Mutations in a nanobody designed against a Runella carrier domain-containing protein

Target, a carrier domain-containing protein from unclassified Runella: MVFDLVDLRQFMHRRYGIDPAKIHLGSELVADLGLDELDRIELFMYLEQRYEAIFPDESLIRYESILELIIYVVLKKMEEAIPKSPFFMAV

Starting nanobody, numbered sequentially along the chain: QVQLVESGGGLVQAGGSLRLSCAASGFTSNNYAARWYRQAPGKEREWVAAISASGGSTYYADSVKGRFTISRDNAKNTVYLQMNSLKPEDTAVYYCNVPDFDNEEDNGVYWGQGTQVTVSA

All structures and effects were computed by comparing modelled interfaces, and none was measured.

1. With the starting nanobody as template, Ile51 in CDR2, which only grazed target Met45, was mutated to Tyr. The variant was predicted to perform worse than the template. It could not be placed reliably on the target, and so marginal a contact did not explain why.

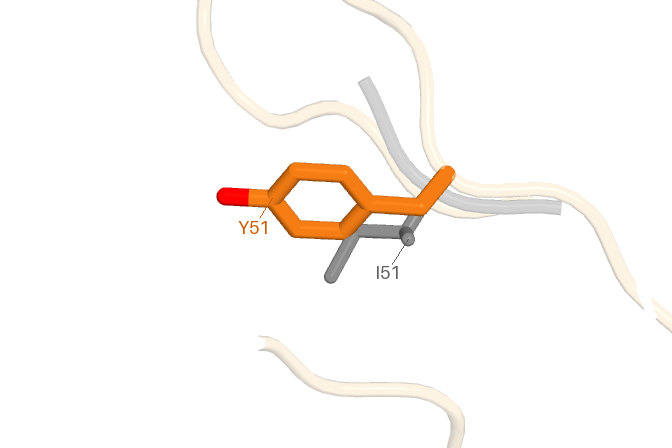
Ile51 to Tyr laid onto the template pose, with the old side chain gray, the new one orange and no target residue (blue in other close-ups) near enough to draw. Each close-up shows one of several predicted models, with close polar atoms joined by dashes; the description keeps to bonds found in a majority of the models.

2. Tyr59 in CDR2, which lay against target Ile41 and Phe44, was mutated to Leu. Binding was expected to weaken. No dependable pose emerged, suggesting that Leu covered this nonpolar helical surface less well than a broad ring.

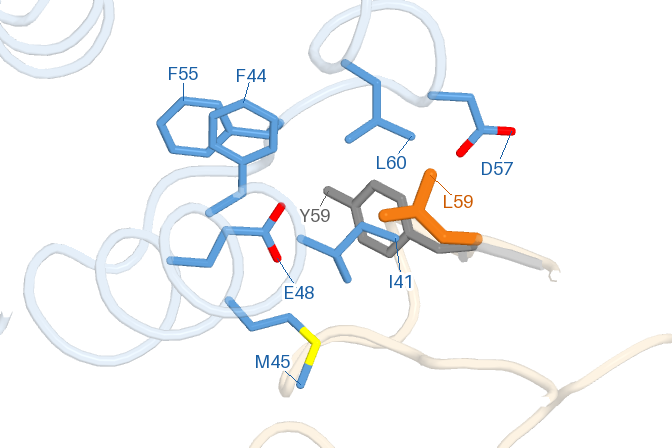
Tyr59 to Leu laid onto the template pose, with target residues including Ile41, Phe44 and Met45.

3. Asn103 in CDR3, whose backbone hydrogen-bonded to target Arg14, was mutated to Pro. Predicted affinity decreased, and the binding mode became uncertain. Proline restricts the backbone and may have distorted this part of the loop.

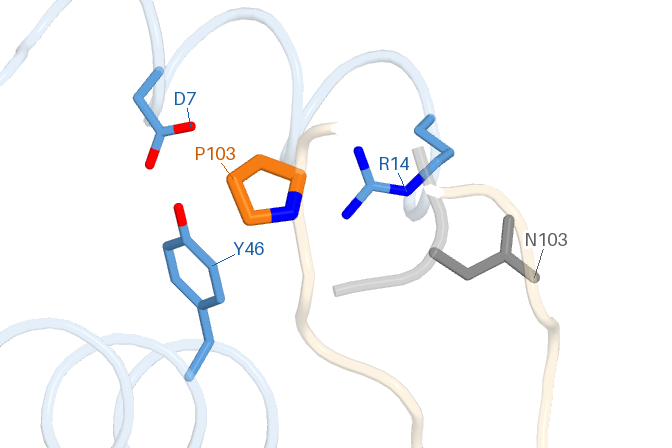
Asn103 to Pro laid onto the template pose, with target Asp7, Arg14 and Tyr46.

4. Gly56 in CDR2, at the fringe of target Ile54, was mutated to Ala. Modelling placed the variant about level with the template, which was retained. The methyl group met Ile54, while a hydrogen bond to target Glu48 shifted from binder Ser57 to Ser54, and binder Asn31 bonded to the target Gln49 backbone.

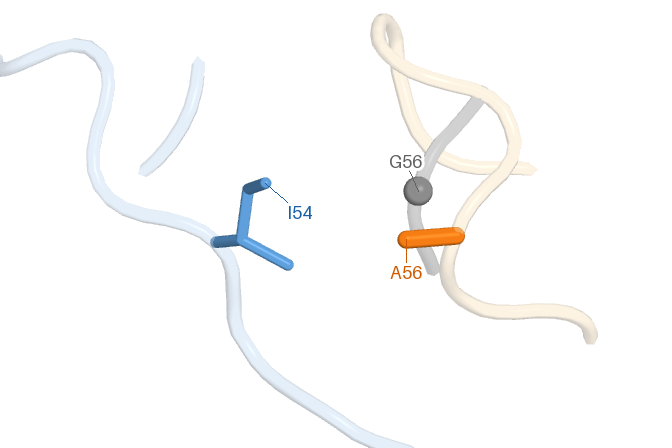
Gly56 to Ala, with target Ile54.

5. Phe101 in CDR3 was mutated to Ala. Its ring had contacted target Phe11, Arg15, Glu42, Met45, Tyr46 and Gln49, and its backbone had hydrogen-bonded to Arg14. The predicted binding outlook was strongly negative. No reliable pose remained, consistent with the loss of an anchor between the target's helices.

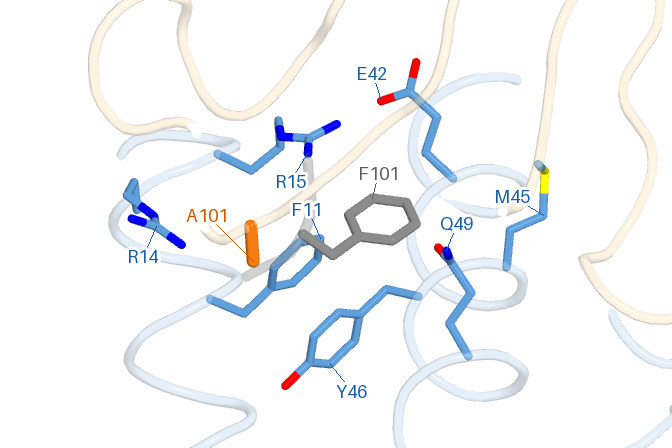
Phe101 to Ala, with target residues including Phe11, Met45 and Tyr46.

6. Val109 in CDR3, which had no persistent target contact, was mutated to Glu. The variant was predicted to outperform the template and replaced it. Binder Asn31 gained a hydrogen bond to the target Gln49 backbone, but Glu109 itself made no stable contact, leaving the gain without a direct explanation.

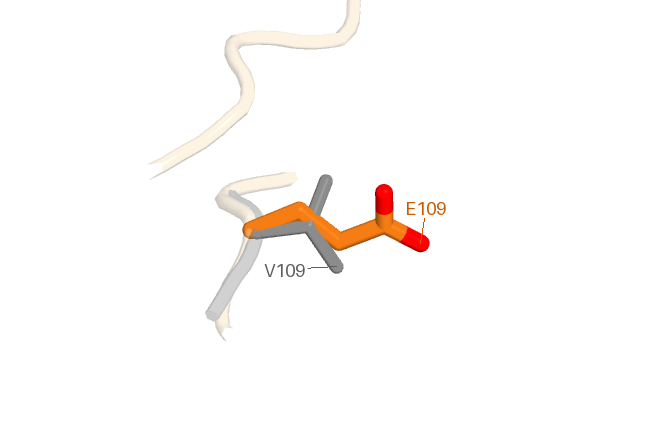
Val109 to Glu, with no target residue near enough to draw.

7. Two mutations were combined: Gly56 to Ile in CDR2 and Pro99 to Leu in CDR3. The old residues had only brushed target Ile54 and Arg15, respectively. Binding was expected to strengthen, and both were carried forward. Ile56 rested against target Ile54, Leu99 against target Glu42, and binder Glu109 formed a salt bridge with target Arg15. The Asn31 bond, the Phe101 backbone bond and the packing of binder Ser52 on target Glu48 were lost. Added packing and charge pairing probably outweighed these losses, although neither mutation could be credited alone.

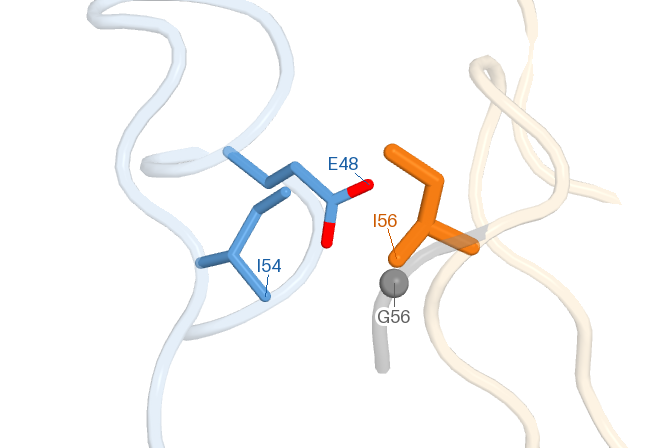
Gly56 to Ile, with target Glu48 and Ile54.

8. Ser57 in CDR2, hydrogen-bonded to target Glu48, was mutated to Thr. Predicted affinity fell. Thr57 bonded to the target Phe55 backbone instead, and binder Asp100 and the Phe101 backbone gained bonds to target Gln49. The extra methyl group may have turned the hydroxyl away from a more valuable partner.

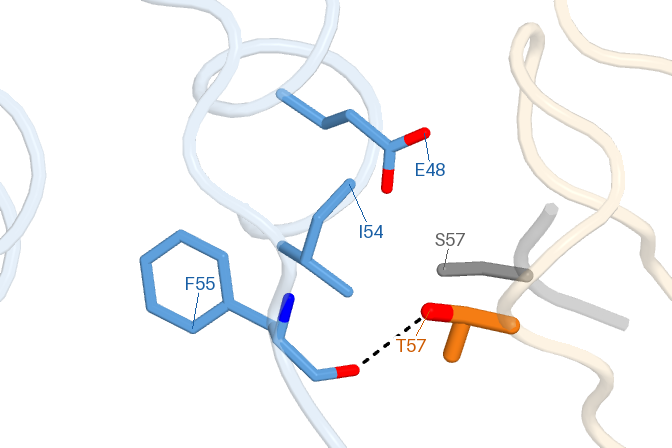
Ser57 to Thr, with target Glu48, Ile54 and Phe55.

9. Ala33 to Val in CDR1 was paired with Tyr59 to Phe in CDR2. Both old residues contacted target Met45, and Tyr59 also touched Ile41. Modelling ranked the variant below the template. These contacts persisted and binder Leu99 gained one with target Arg15, so the cause was unclear. Crowding by Val or loss of the Tyr hydroxyl could have contributed.

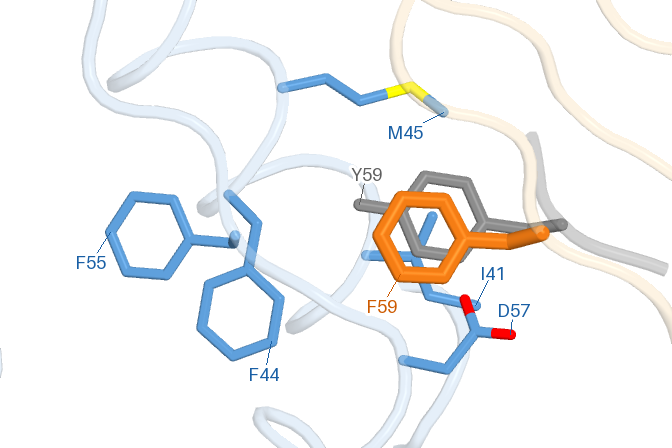
Tyr59 to Phe, with target residues including Ile41, Phe44 and Met45.

10. Phe101, which in this template contacted target Phe11, Glu42, Met45, Tyr46 and Gln49, was mutated to Ile. The computed outlook for binding was much poorer, and no pose could be assigned with confidence. Hydrophobicity alone seemed insufficient, as the branched side chain lacked the reach and flat face of a ring.

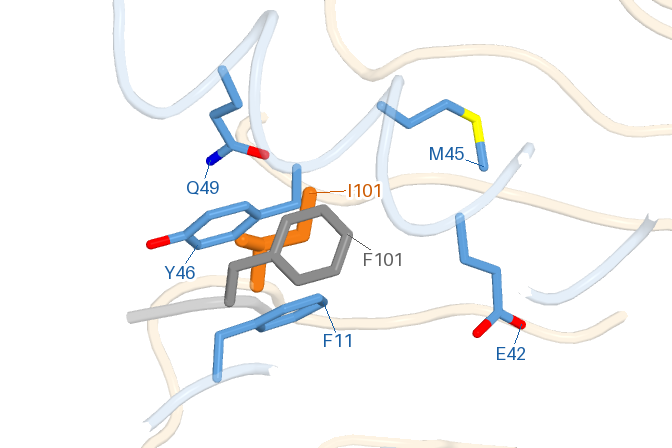
Phe101 to Ile, with target Phe11, Glu42, Met45, Tyr46 and Gln49.

11. Leu99, which leaned on target Glu42, was mutated to Asn. The variant was predicted to perform far worse than the template. Asn99 hydrogen-bonded to Glu42, but this apparently could not replace nonpolar packing, perhaps because burying an amide requires stripping away its water.

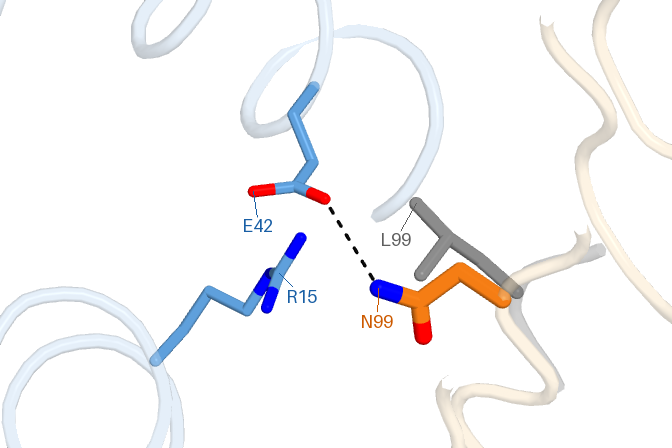
Leu99 to Asn, with target Arg15 and Glu42.

12. Ser54 to His in CDR2 was combined with Asp102 to Asn in CDR3. The old residues hydrogen-bonded to target Glu48 and Gln49, respectively. Weaker binding was expected. Both replacements made only glancing contact with those partners, and binder Ser52 also lost its bond to Glu48. The depleted polar network was the likely cause, though the two effects were not separated.

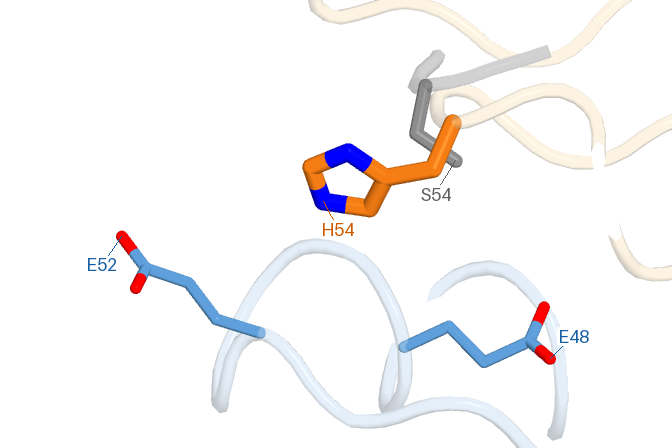
Ser54 to His, with target Glu48 and Glu52.

13. Leu99, in contact with target Glu42, was mutated to Lys. Predicted affinity dropped sharply. Rather than pairing with Glu42, Lys99 lay near the positive target Arg15, and the salt bridge from binder Glu109 disappeared. Repulsion and lost packing probably outweighed new bonds from binder Asp100 and the Phe101 backbone to target Gln49.

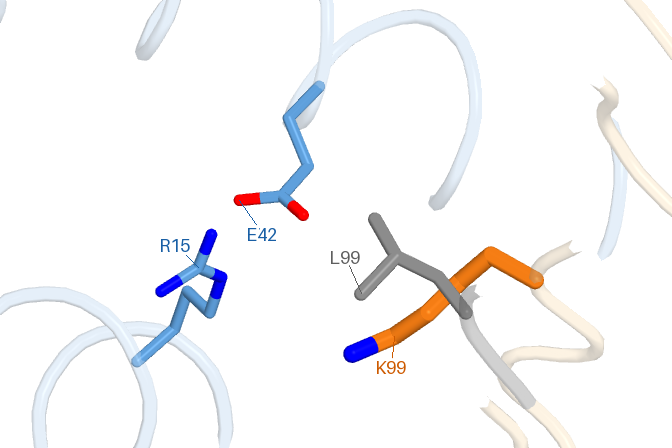
Leu99 to Lys, with target Arg15 and Glu42.

14. Phe101, seated among target Phe11, Glu42, Met45, Tyr46 and Gln49, was mutated to Trp. Modelling placed this variant above the template, and it became the new template. Trp101 kept these partners except Glu42, which also lost its salt bridge to binder Arg35. Binder Asn31 gained a hydrogen bond to target Gln49, and Tyr59 one to the target Phe55 backbone. The larger ring probably filled the site more completely.

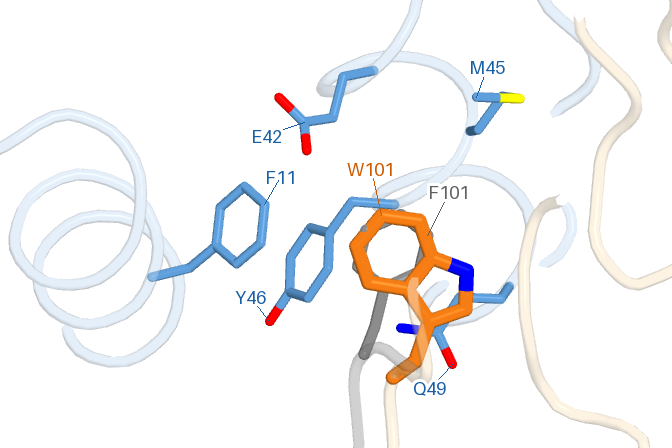
Phe101 to Trp, with target Phe11, Glu42, Met45, Tyr46 and Gln49.

15. Ser57, whose hydroxyl bonded to target Glu48, was mutated to Leu. The predicted binding outlook was markedly unfavorable. Leu57 pressed against Glu48 without being able to hydrogen-bond to it, and binder Tyr59 lost its bond to the target Phe55 backbone. Together with the Thr result, this suggested a need for a small, unbranched donor.

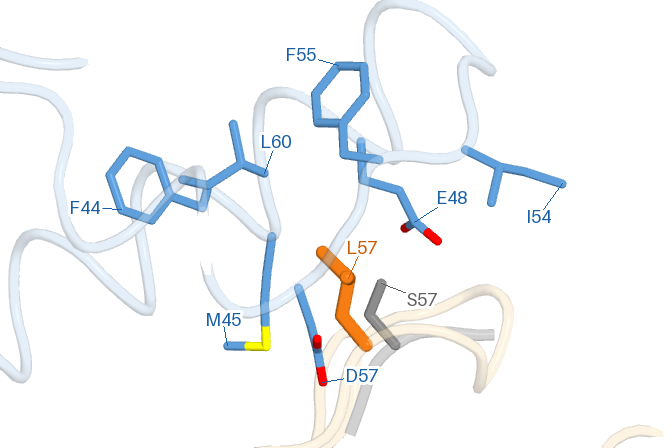
Ser57 to Leu, with target residues including Phe44, Glu48 and Phe55.

16. Ala50 in CDR2, which abutted target Met45, was mutated to Ser. The variant was predicted to perform about as well as the template and was not adopted. Ser50 kept the contact, presumably because it was similarly small, while binder framework Tyr37 lost its contact with target Leu38.

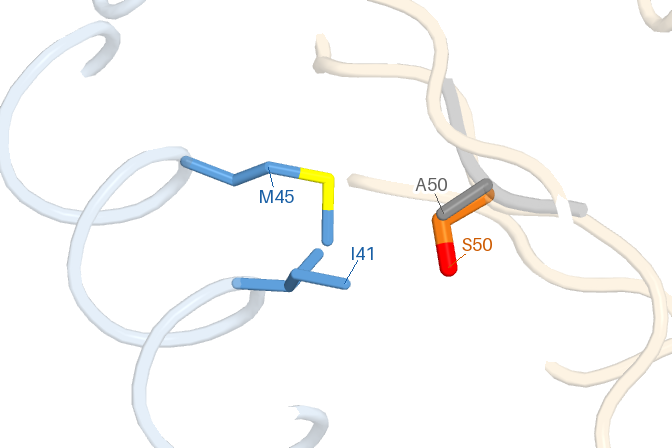
Ala50 to Ser, with target Ile41 and Met45.

The best design was variant 14, carrying Gly56 to Ile, Pro99 to Leu, Phe101 to Trp and Val109 to Glu. It had a confidently modelled interface and was predicted to bind far better than the starting nanobody.

Final sequence: QVQLVESGGGLVQAGGSLRLSCAASGFTSNNYAARWYRQAPGKEREWVAAISASGISTYYADSVKGRFTISRDNAKNTVYLQMNSLKPEDTAVYYCNVLDWDNEEDNGEYWGQGTQVTVSA

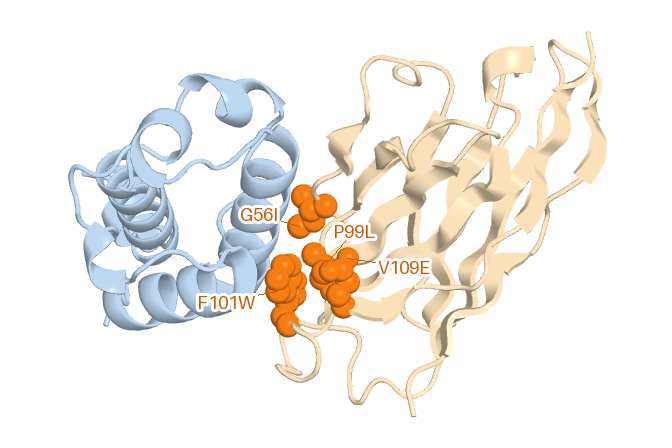
The final complex, with the target pale blue, the binder pale orange and the mutated side chains as orange spheres.

Overall, the predictions favored a large aromatic anchor at binder position 101, against target Phe11, Met45, Tyr46 and Gln49, with Trp preferred to Phe. They favored Leu99 beside target Glu42 and, introduced with it, Ile56 on target Ile54. Tyr59 covered target Ile41 and Met45, small residues at 33 and 50 flanked Met45, and framework Tyr37 and Trp47 met target Leu38. At the polar edges, they favored keeping Ser52, Ser54 and Ser57 around target Glu48, and an acid at 109 that could pair with target Arg15.

The predictions argued against Ala or Ile at 101, polar or positive residues at 99, added bulk at 57, Leu at 59, Tyr at 51 and Pro at 103. Extra hydrogen bonds did not by themselves improve predicted binding when the same variant gave up packing or a bond to target Glu48.